Q: The target is a DUF5678 domain-containing protein from unclassified Candidatus Altiarchaeales, possibly just one domain of it.

Target sequence: MESYLNIHEGALKDFREDVKYFIDHKDELTEKYPNNWVGIYHHRVVGVNKDLNTLIGDLAKHGISPGKAVVEYLSTKETIMIL

Starting minibinder: SIRLRFDAKDFDEEVMRRVVAELEKQLPGFRVEHPRAYKNPDGTWDVLFRAVRKSDGTPVNMIATVRLN

In silico complex, binder last:
Amino acid sequence: MESYLNIHEGALKDFREDVKYFIDHKDELTEKYPNNWVGIYHHRVVGVNKDLNTLIGDLAKHGISPGKAVVEYLSTKETIMIL
Amino acid sequence: SIRLRFDAKDFDEEVMRRVVAELEKQLPGFRVEHPRAYKNPDGTWDVLFRAVRKSDGTPVNMIATVRLN
């Protein structure tokens, strides 16, 4: 019980920290890698690719579970939803 | 992040349904799970979610940025 709770809390904390890393660096990353997908894990960019599925495969090849990383598109445009 | 702009007064359940629909449209082959919204100081919203690849169930964690009106 204790082990599961500690692992769960640690994984959530790591994810929140990687989200913060992305938010703090997103403008810089978008300038550097416009219109690419980026993978962020443990406060680092761990992959960049124009194709999402290629990025997911690359993460796995480098021993990073895709479900533990933050995977984001570095968009230079907004999608406008006019309803 | 995936960046969306809606003409809506508040971020409510209807806005979230529309956000999820657009995210699934922009992520063909993926299902959106566990979306949750957090308001930023500048009035935009971060929608954190899990995108699950339909073909094999592989999950990835993503954020969309949503602006209202």

A: All structures and binding outcomes here are computed, and none has been measured experimentally.

Q: The first trial is V60P. Binder Val60 packs against target Ile56, Pro66 and Val71. Is it correct that the variant is predicted to outperform the starting design?

A: Incorrect; it is predicted to underperform badly, with no reliable placement on the target. Proline lacks a backbone NH and fits strands poorly, so it probably distorts a stretch that hydrogen-bonds to the target's backbone. The start remains the working design.

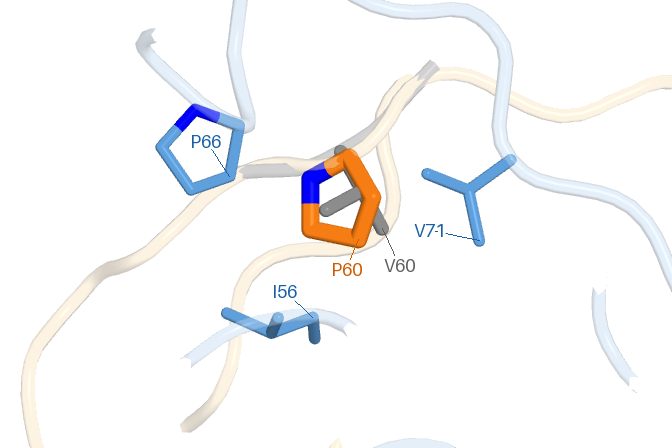
V60P beside target Ile56, Pro66 and Val71, with the old side chain gray, the new one orange and target residues blue. Dashes in these pictures mark polar contacts in a single prediction; the text counts only contacts that most of the models share.

Q: Binder Leu48 rests on target Phe15. Would L48I outcompete the working design?

A: Plausibly not; they look evenly matched in the prediction. Ile48 makes no consistent target contact, which suggests that leucine's contact contributes little here. The edit is not kept.

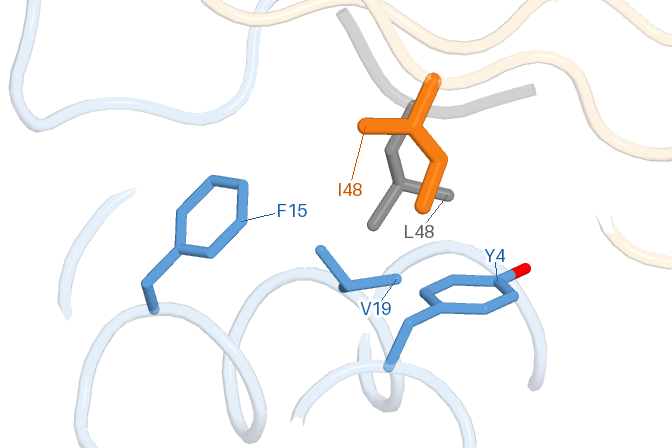
L48I near target Tyr4, Phe15 and Val19.

Q: Suppose the working design acquires D10Y+L48I. Binder Asp10 has no lasting target contact, and Leu48 touches target Phe15. Which way would binding move?

A: Probably nowhere; predicted binding stays flat. Tyr10 makes no lasting contact either, while Ile48 now meets target Tyr4 and binder Glu22 picks up target Thr79. These contacts apparently add little, and neither edit is kept.

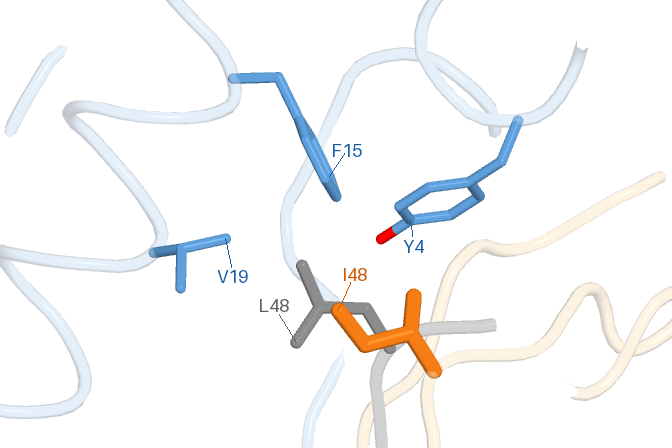
L48I with target Tyr4, Phe15 and Val19.

Q: Next is R3K+D7P+P35V+Y38E. Binder Arg3 lies against target Glu78 and shares a backbone hydrogen bond with Thr79. Binder Asp7 grazes target Met81, while Pro35 and Tyr38 have no regular partner. Would these edits hurt binding?

A: No, they are predicted to help, and all four enter the working design. Binder Glu38 forms a salt bridge with target Arg16, and Pro7 packs on target Leu83. Lys3 keeps the backbone bond but sits near the like charge of target Lys26, and Val35 has no regular partner. Binder Asn61 gains a backbone bond with target Ala69, while binder Arg67 loses its salt bridge to target Glu78. The new charge pair and packing may explain the gain, but no edit is tested alone.

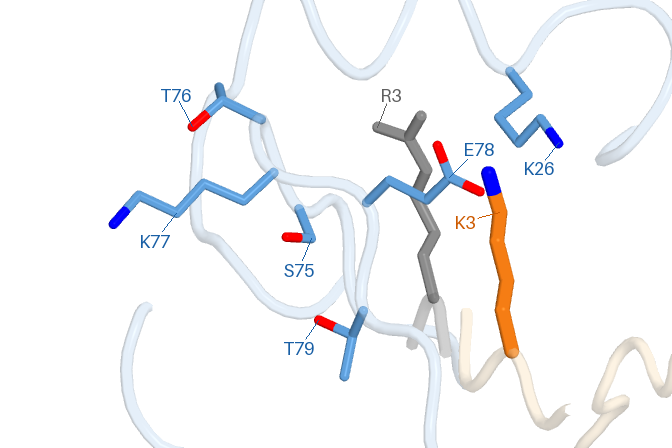
R3K among target Lys26, Glu78 and Thr79.

Q: Should I prioritize E22F+N61L? Binder Glu22 now touches target Leu83. Binder Asn61 packs on target Phe15 and Val70, hydrogen-bonds to the Gly67 backbone, and pairs its own backbone with Ala69 and Val71.

A: No, deprioritize it; predicted binding falls sharply. Phe22 covers target Met81 and Leu83, and Leu61 keeps the backbone pairing but loses the bond to target Gly67. The pose shifts, and binder Ser1 lets go of target Phe22 and Tyr73. Leucine's side chain cannot donate a hydrogen bond, which may matter, though either edit could be responsible.

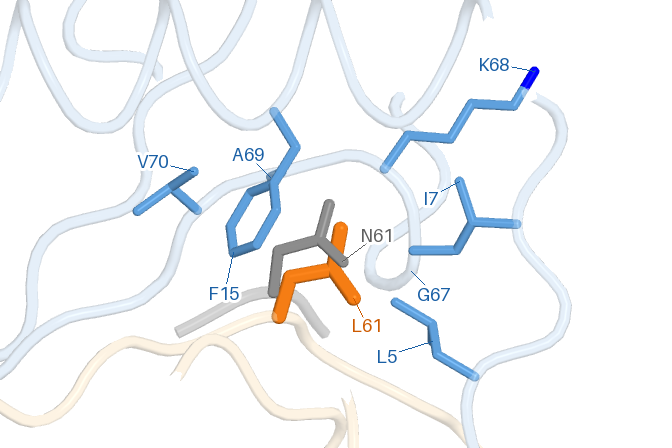
N61L near target Phe15, Gly67, Lys68, Ala69 and Val70.

Q: N61R alone replaces that same asparagine, with its packing on target Phe15 and Val70 and its bond to Gly67. Is it correct that this is expected to outperform the working design?

A: Incorrect; predicted performance is on par, so Asn61 stays. Arg61 retains the packing and backbone pairing, and hydrogen-bonds to the backbone of target Gly67 and Lys68. Binder Arg50 loses its own bond to target Gly67. Position 61 seems to tolerate a longer side chain that can still donate hydrogen bonds.

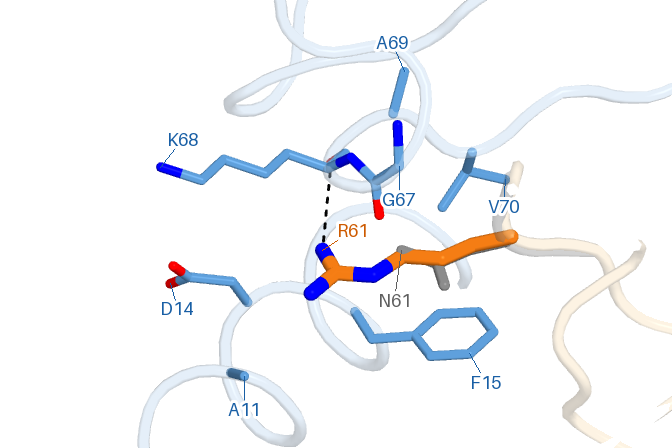
N61R near target Phe15, Gly67, Lys68, Ala69 and Val70.

Q: Would F6L+L48F+F49I+I63V outcompete the working design? Binder Phe6 rests on target Leu83, Leu48 on target Phe15, and Phe49 only brushes Phe15. Binder Ile63 contacts target Val19 and Glu72, hydrogen-bonding to the latter through its backbone.

A: No, it is predicted to lose by a wide margin, with no dependable pose. Each edit is hydrophobic for hydrophobic, but the changed sizes may together spoil the fit. No single culprit can be identified.

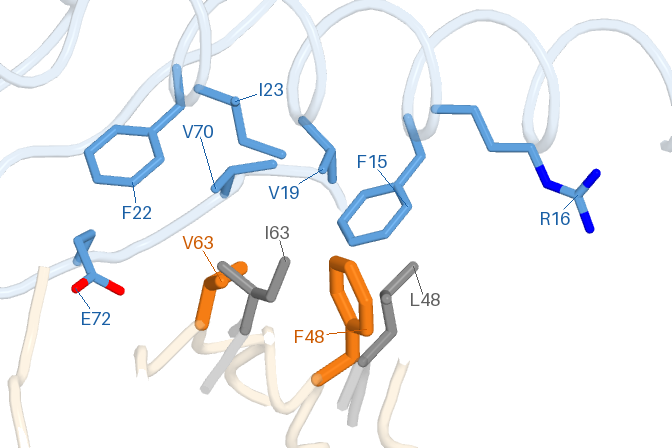
I63V and L48F with target Phe15, Val19 and Glu72.

Q: Suppose the working design acquires F49Y+M62R. Binder Phe49 brushes target Phe15, and binder Met62 packs against target Trp37, Leu52 and Val71. Which way would binding move?

A: Upward, the prediction says, and both edits are carried forward. Tyr49 still only brushes Phe15. Arg62 keeps Trp37, hydrogen-bonds to the Val71 backbone and forms a salt bridge with target Glu72. The pose shifts: binder Leu4 and Arg67 gain backbone bonds with target Leu83, while binder Ser1 loses its contacts. Arginine plausibly suits a spot with an aromatic ring beside an acid, but the gain belongs to the pair of edits.

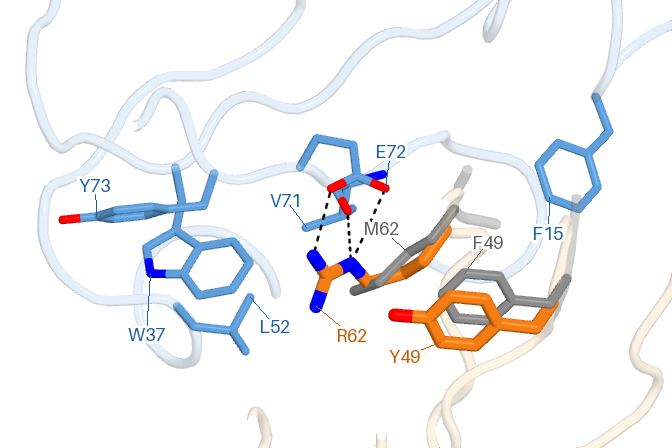
M62R and F49Y with target Phe15, Trp37, Leu52, Val71 and Glu72.

Q: Would V35Y+L48H+V60M+V66I hurt binding? Binder Val35 has no consistent contact, and Leu48 touches target Phe15. Binder Val60 sits against target Ile56, Pro66 and Val71, and Val66 against target Met81 and Leu83.

A: Yes, it is predicted to hurt severely, and no trustworthy pose emerges. Three valines grow and a leucine turns polar, so crowding or poorer hydrophobic packing could be the cause.

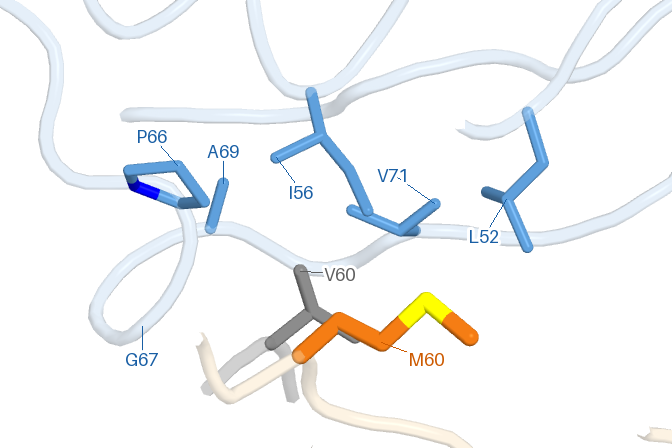
V60M among target Leu52, Ile56, Pro66 and Val71.

Q: Should I prioritize D12E+R36Q+N61D+V66L? Binder Asp12 has no regular partner, and Arg36 touches target Leu12 near the like-charged Arg16. Binder Asn61 packs on target Phe15 and Val70 and bonds to Gly67, Ala69 and Val71, while Val66 contacts target Met81 and Leu83.

A: No; predicted binding drops steeply, and the binder cannot be placed with confidence. Aspartate at 61 would bring a negative charge, with no side-chain donor, toward target backbone oxygens. That fits the leucine and arginine results, though three other edits cloud the inference.

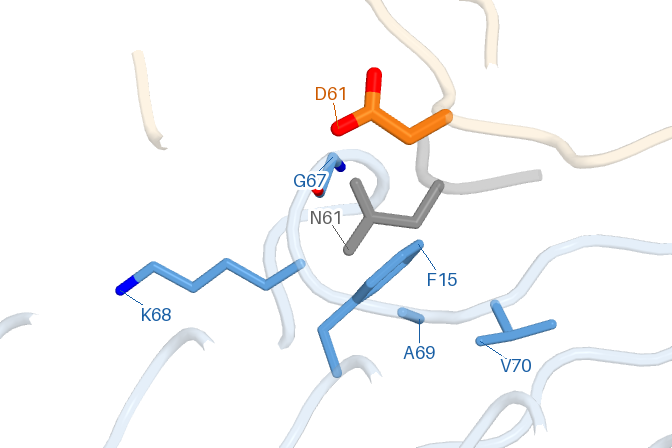
N61D near target Phe15, Gly67, Ala69 and Val70.

Q: Now V60Y+R62V. Binder Val60 packs on target Ile56, Pro66 and Val71, and Arg62 engages target Trp37, Val71 and Glu72. Is it correct that this is predicted to outperform the working design?

A: Incorrect; it is predicted to do far worse, without a credible pose. Tyrosine may be too bulky at 60, and valine too short at 62 to cover what methionine or arginine does. Either could account for it.

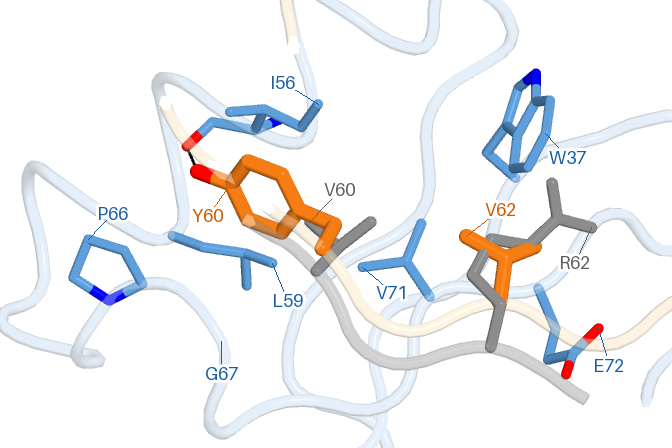
V60Y and R62V with target Trp37, Ile56, Pro66, Val71 and Glu72.

Q: Binder His34 makes only glancing contact with target Tyr4. Would H34I outcompete the working design?

A: Yes, in the prediction it would, and it becomes the working design. Ile34 packs against Tyr4 and makes a backbone hydrogen bond with target Leu5. Binder Val35 gains target Ile7 and Phe15, and binder Arg50 gains target Leu5, though the Leu4 bond to target Leu83 and the Arg50 bond to target Gly67 disappear. Isoleucine is hydrophobic and favors strands, so it likely helps the target's N-terminal segment settle along this one.

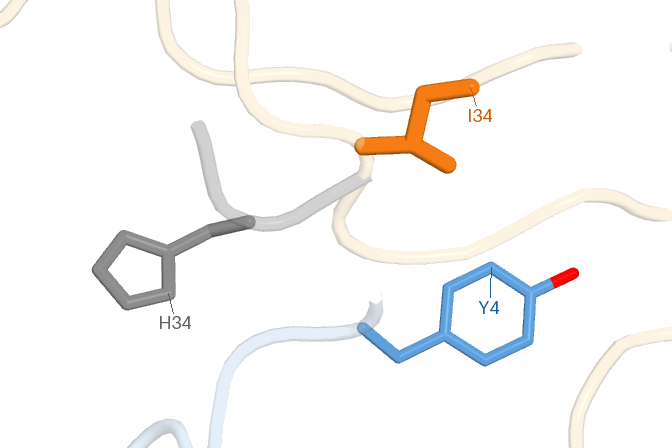
H34I beside target Tyr4, with the old binder laid onto the new pose.

Q: Suppose the working design acquires E33L+R36F+R62M+R67L. Binder Glu33 touches target Leu5, and Arg36 sits near target Arg16. Binder Arg62 engages target Trp37, Val71 and Glu72, and Arg67 pairs its backbone with target Met81 and Leu83. Which way would binding move?

A: Probably nowhere; the prediction is flat, and none is kept. Leu33 adds target Ser3, Phe36 packs on target Leu12 and Arg16, and Leu67 keeps its backbone bonds while touching target Ile82. Met62 gives up the salt bridge and packs on target Trp37, Leu52 and Val71. Gains and losses may cancel, but the salt bridge looks dispensable in this company.

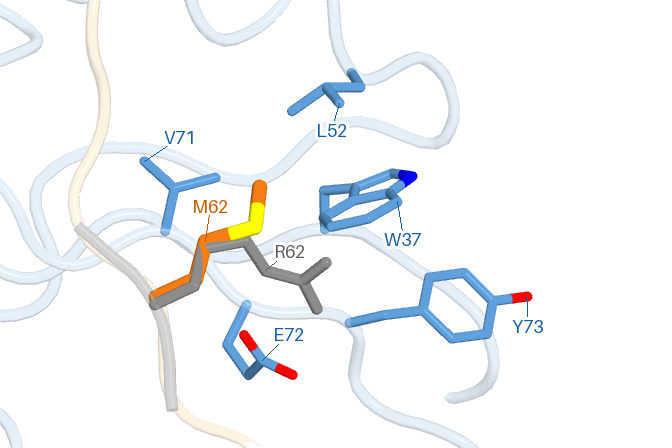
R62M among target Trp37, Leu52, Val71 and Glu72.

Q: Binder Leu27 packs on target Trp37, and Leu48 on target Phe15. Would L27E+L48I hurt binding?

A: Yes, it is predicted to hurt a great deal. Glu27 hardly reaches Trp37, while Ile48 contacts target Phe15 and Val19. The pose shifts, and binder Ile34 loses its backbone bond with target Leu5. Since L48I is neutral on the starting design, the likelier cause is putting a charge in place of hydrophobic packing on the tryptophan.

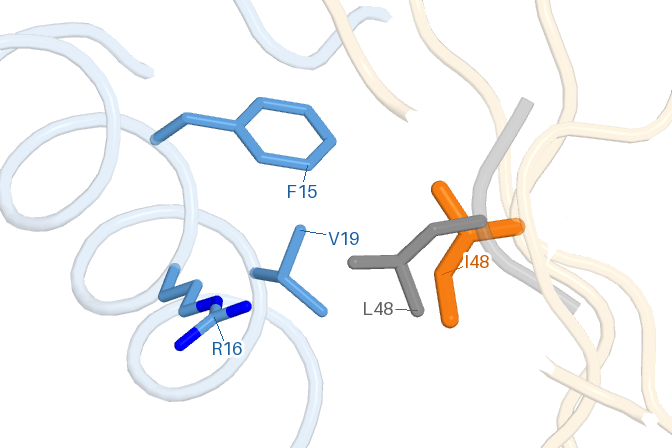
L48I with target Phe15, Arg16 and Val19.

Q: Binder Phe30 lies against target Leu52 and Ile56. Should I prioritize F30N?

A: No, deprioritize it; predicted binding falls a long way. Asn30 holds no consistent contact, binder Leu27 leaves target Trp37, and binder Arg62 loses its bond to target Val71. A small polar side chain presumably cannot cover this hydrophobic patch, and nearby contacts loosen too.

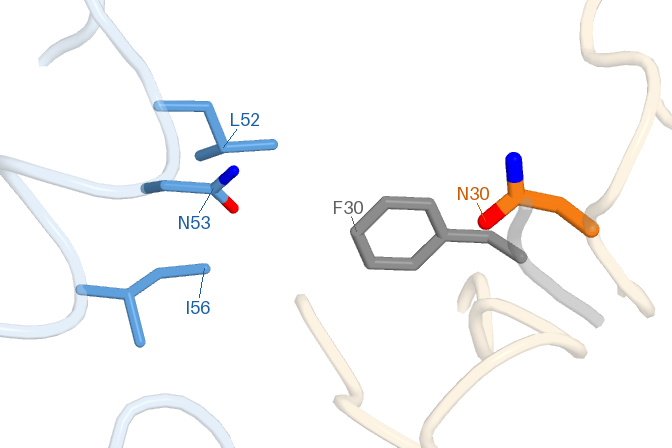
F30N near target Leu52, Asn53 and Ile56.

Q: Consider I34H+V35P+Y49F+R62M. Binder Ile34 contacts target Tyr4 and Leu5, and Val35 target Leu5, Ile7 and Phe15. Binder Tyr49 grazes target Phe15, and Arg62 engages target Trp37, Val71 and Glu72. Is it correct that this is expected to outperform the working design?

A: Incorrect; it is predicted to underperform heavily. His34, Pro35 and Phe49 have no stable contacts, and Met62 returns to target Trp37, Leu52 and Val71. The pose shifts, with binder Val19 and Leu23 leaving target Leu83 and Met81. All four edits restore starting residues. Losing the hold on the target's N-terminal segment is a likely contributor, given the H34I result.

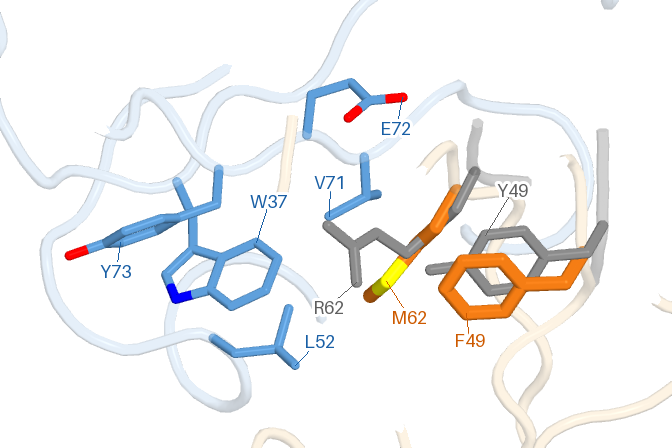
R62M and Y49F with target Trp37, Leu52, Val71 and Glu72.

Q: Which design is best overall?

A: The one from the H34I trial, carrying R3K+D7P+H34I+P35V+Y38E+F49Y+M62R. It is predicted to bind far better than the start, with a confidently modelled interface.

Final sequence: SIKLRFPAKDFDEEVMRRVVAELEKQLPGFRVEIVRAEKNPDGTWDVLYRAVRKSDGTPVNRIATVRLN

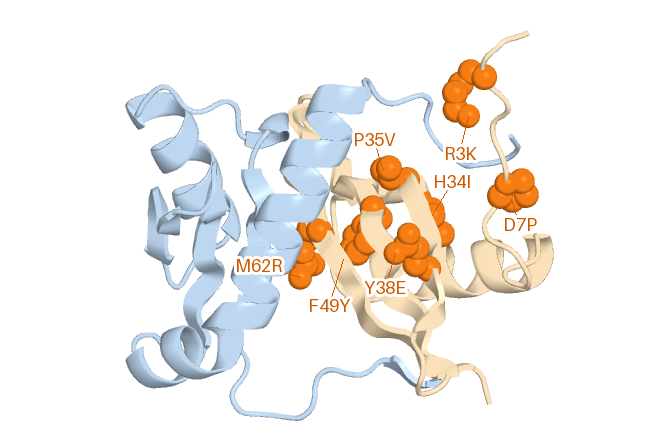
The final complex, with the target pale blue, the binder pale orange and side chains that differ from the start as orange spheres.

Q: What does this target want from a binder?

A: The predictions favor backbone pairing flanked by hydrophobic packing. Binder residues 59 to 69 run along target Gly67 to Glu72 and then Met81 to Leu83. Within that stretch, they favor compact valine at 60, a hydrogen-bond donor such as asparagine or arginine at 61, and a long side chain, arginine or methionine, at 62. Ile63 and Val66 supply packing, though neither is varied alone.

Around it, the predictions favor Phe30 against target Leu52 and Ile56, Leu27 against target Trp37, and strand-forming hydrophobic residues at 34 and 35 for target Tyr4, Leu5, Ile7 and Phe15. An acid at 38 complements target Arg16, although its own contribution is unknown.

Avoid proline at 60 and a small polar residue at 30. On weaker evidence from combined edits, also avoid bulk at 60, leucine or aspartate at 61, valine at 62 and a negative charge at 27.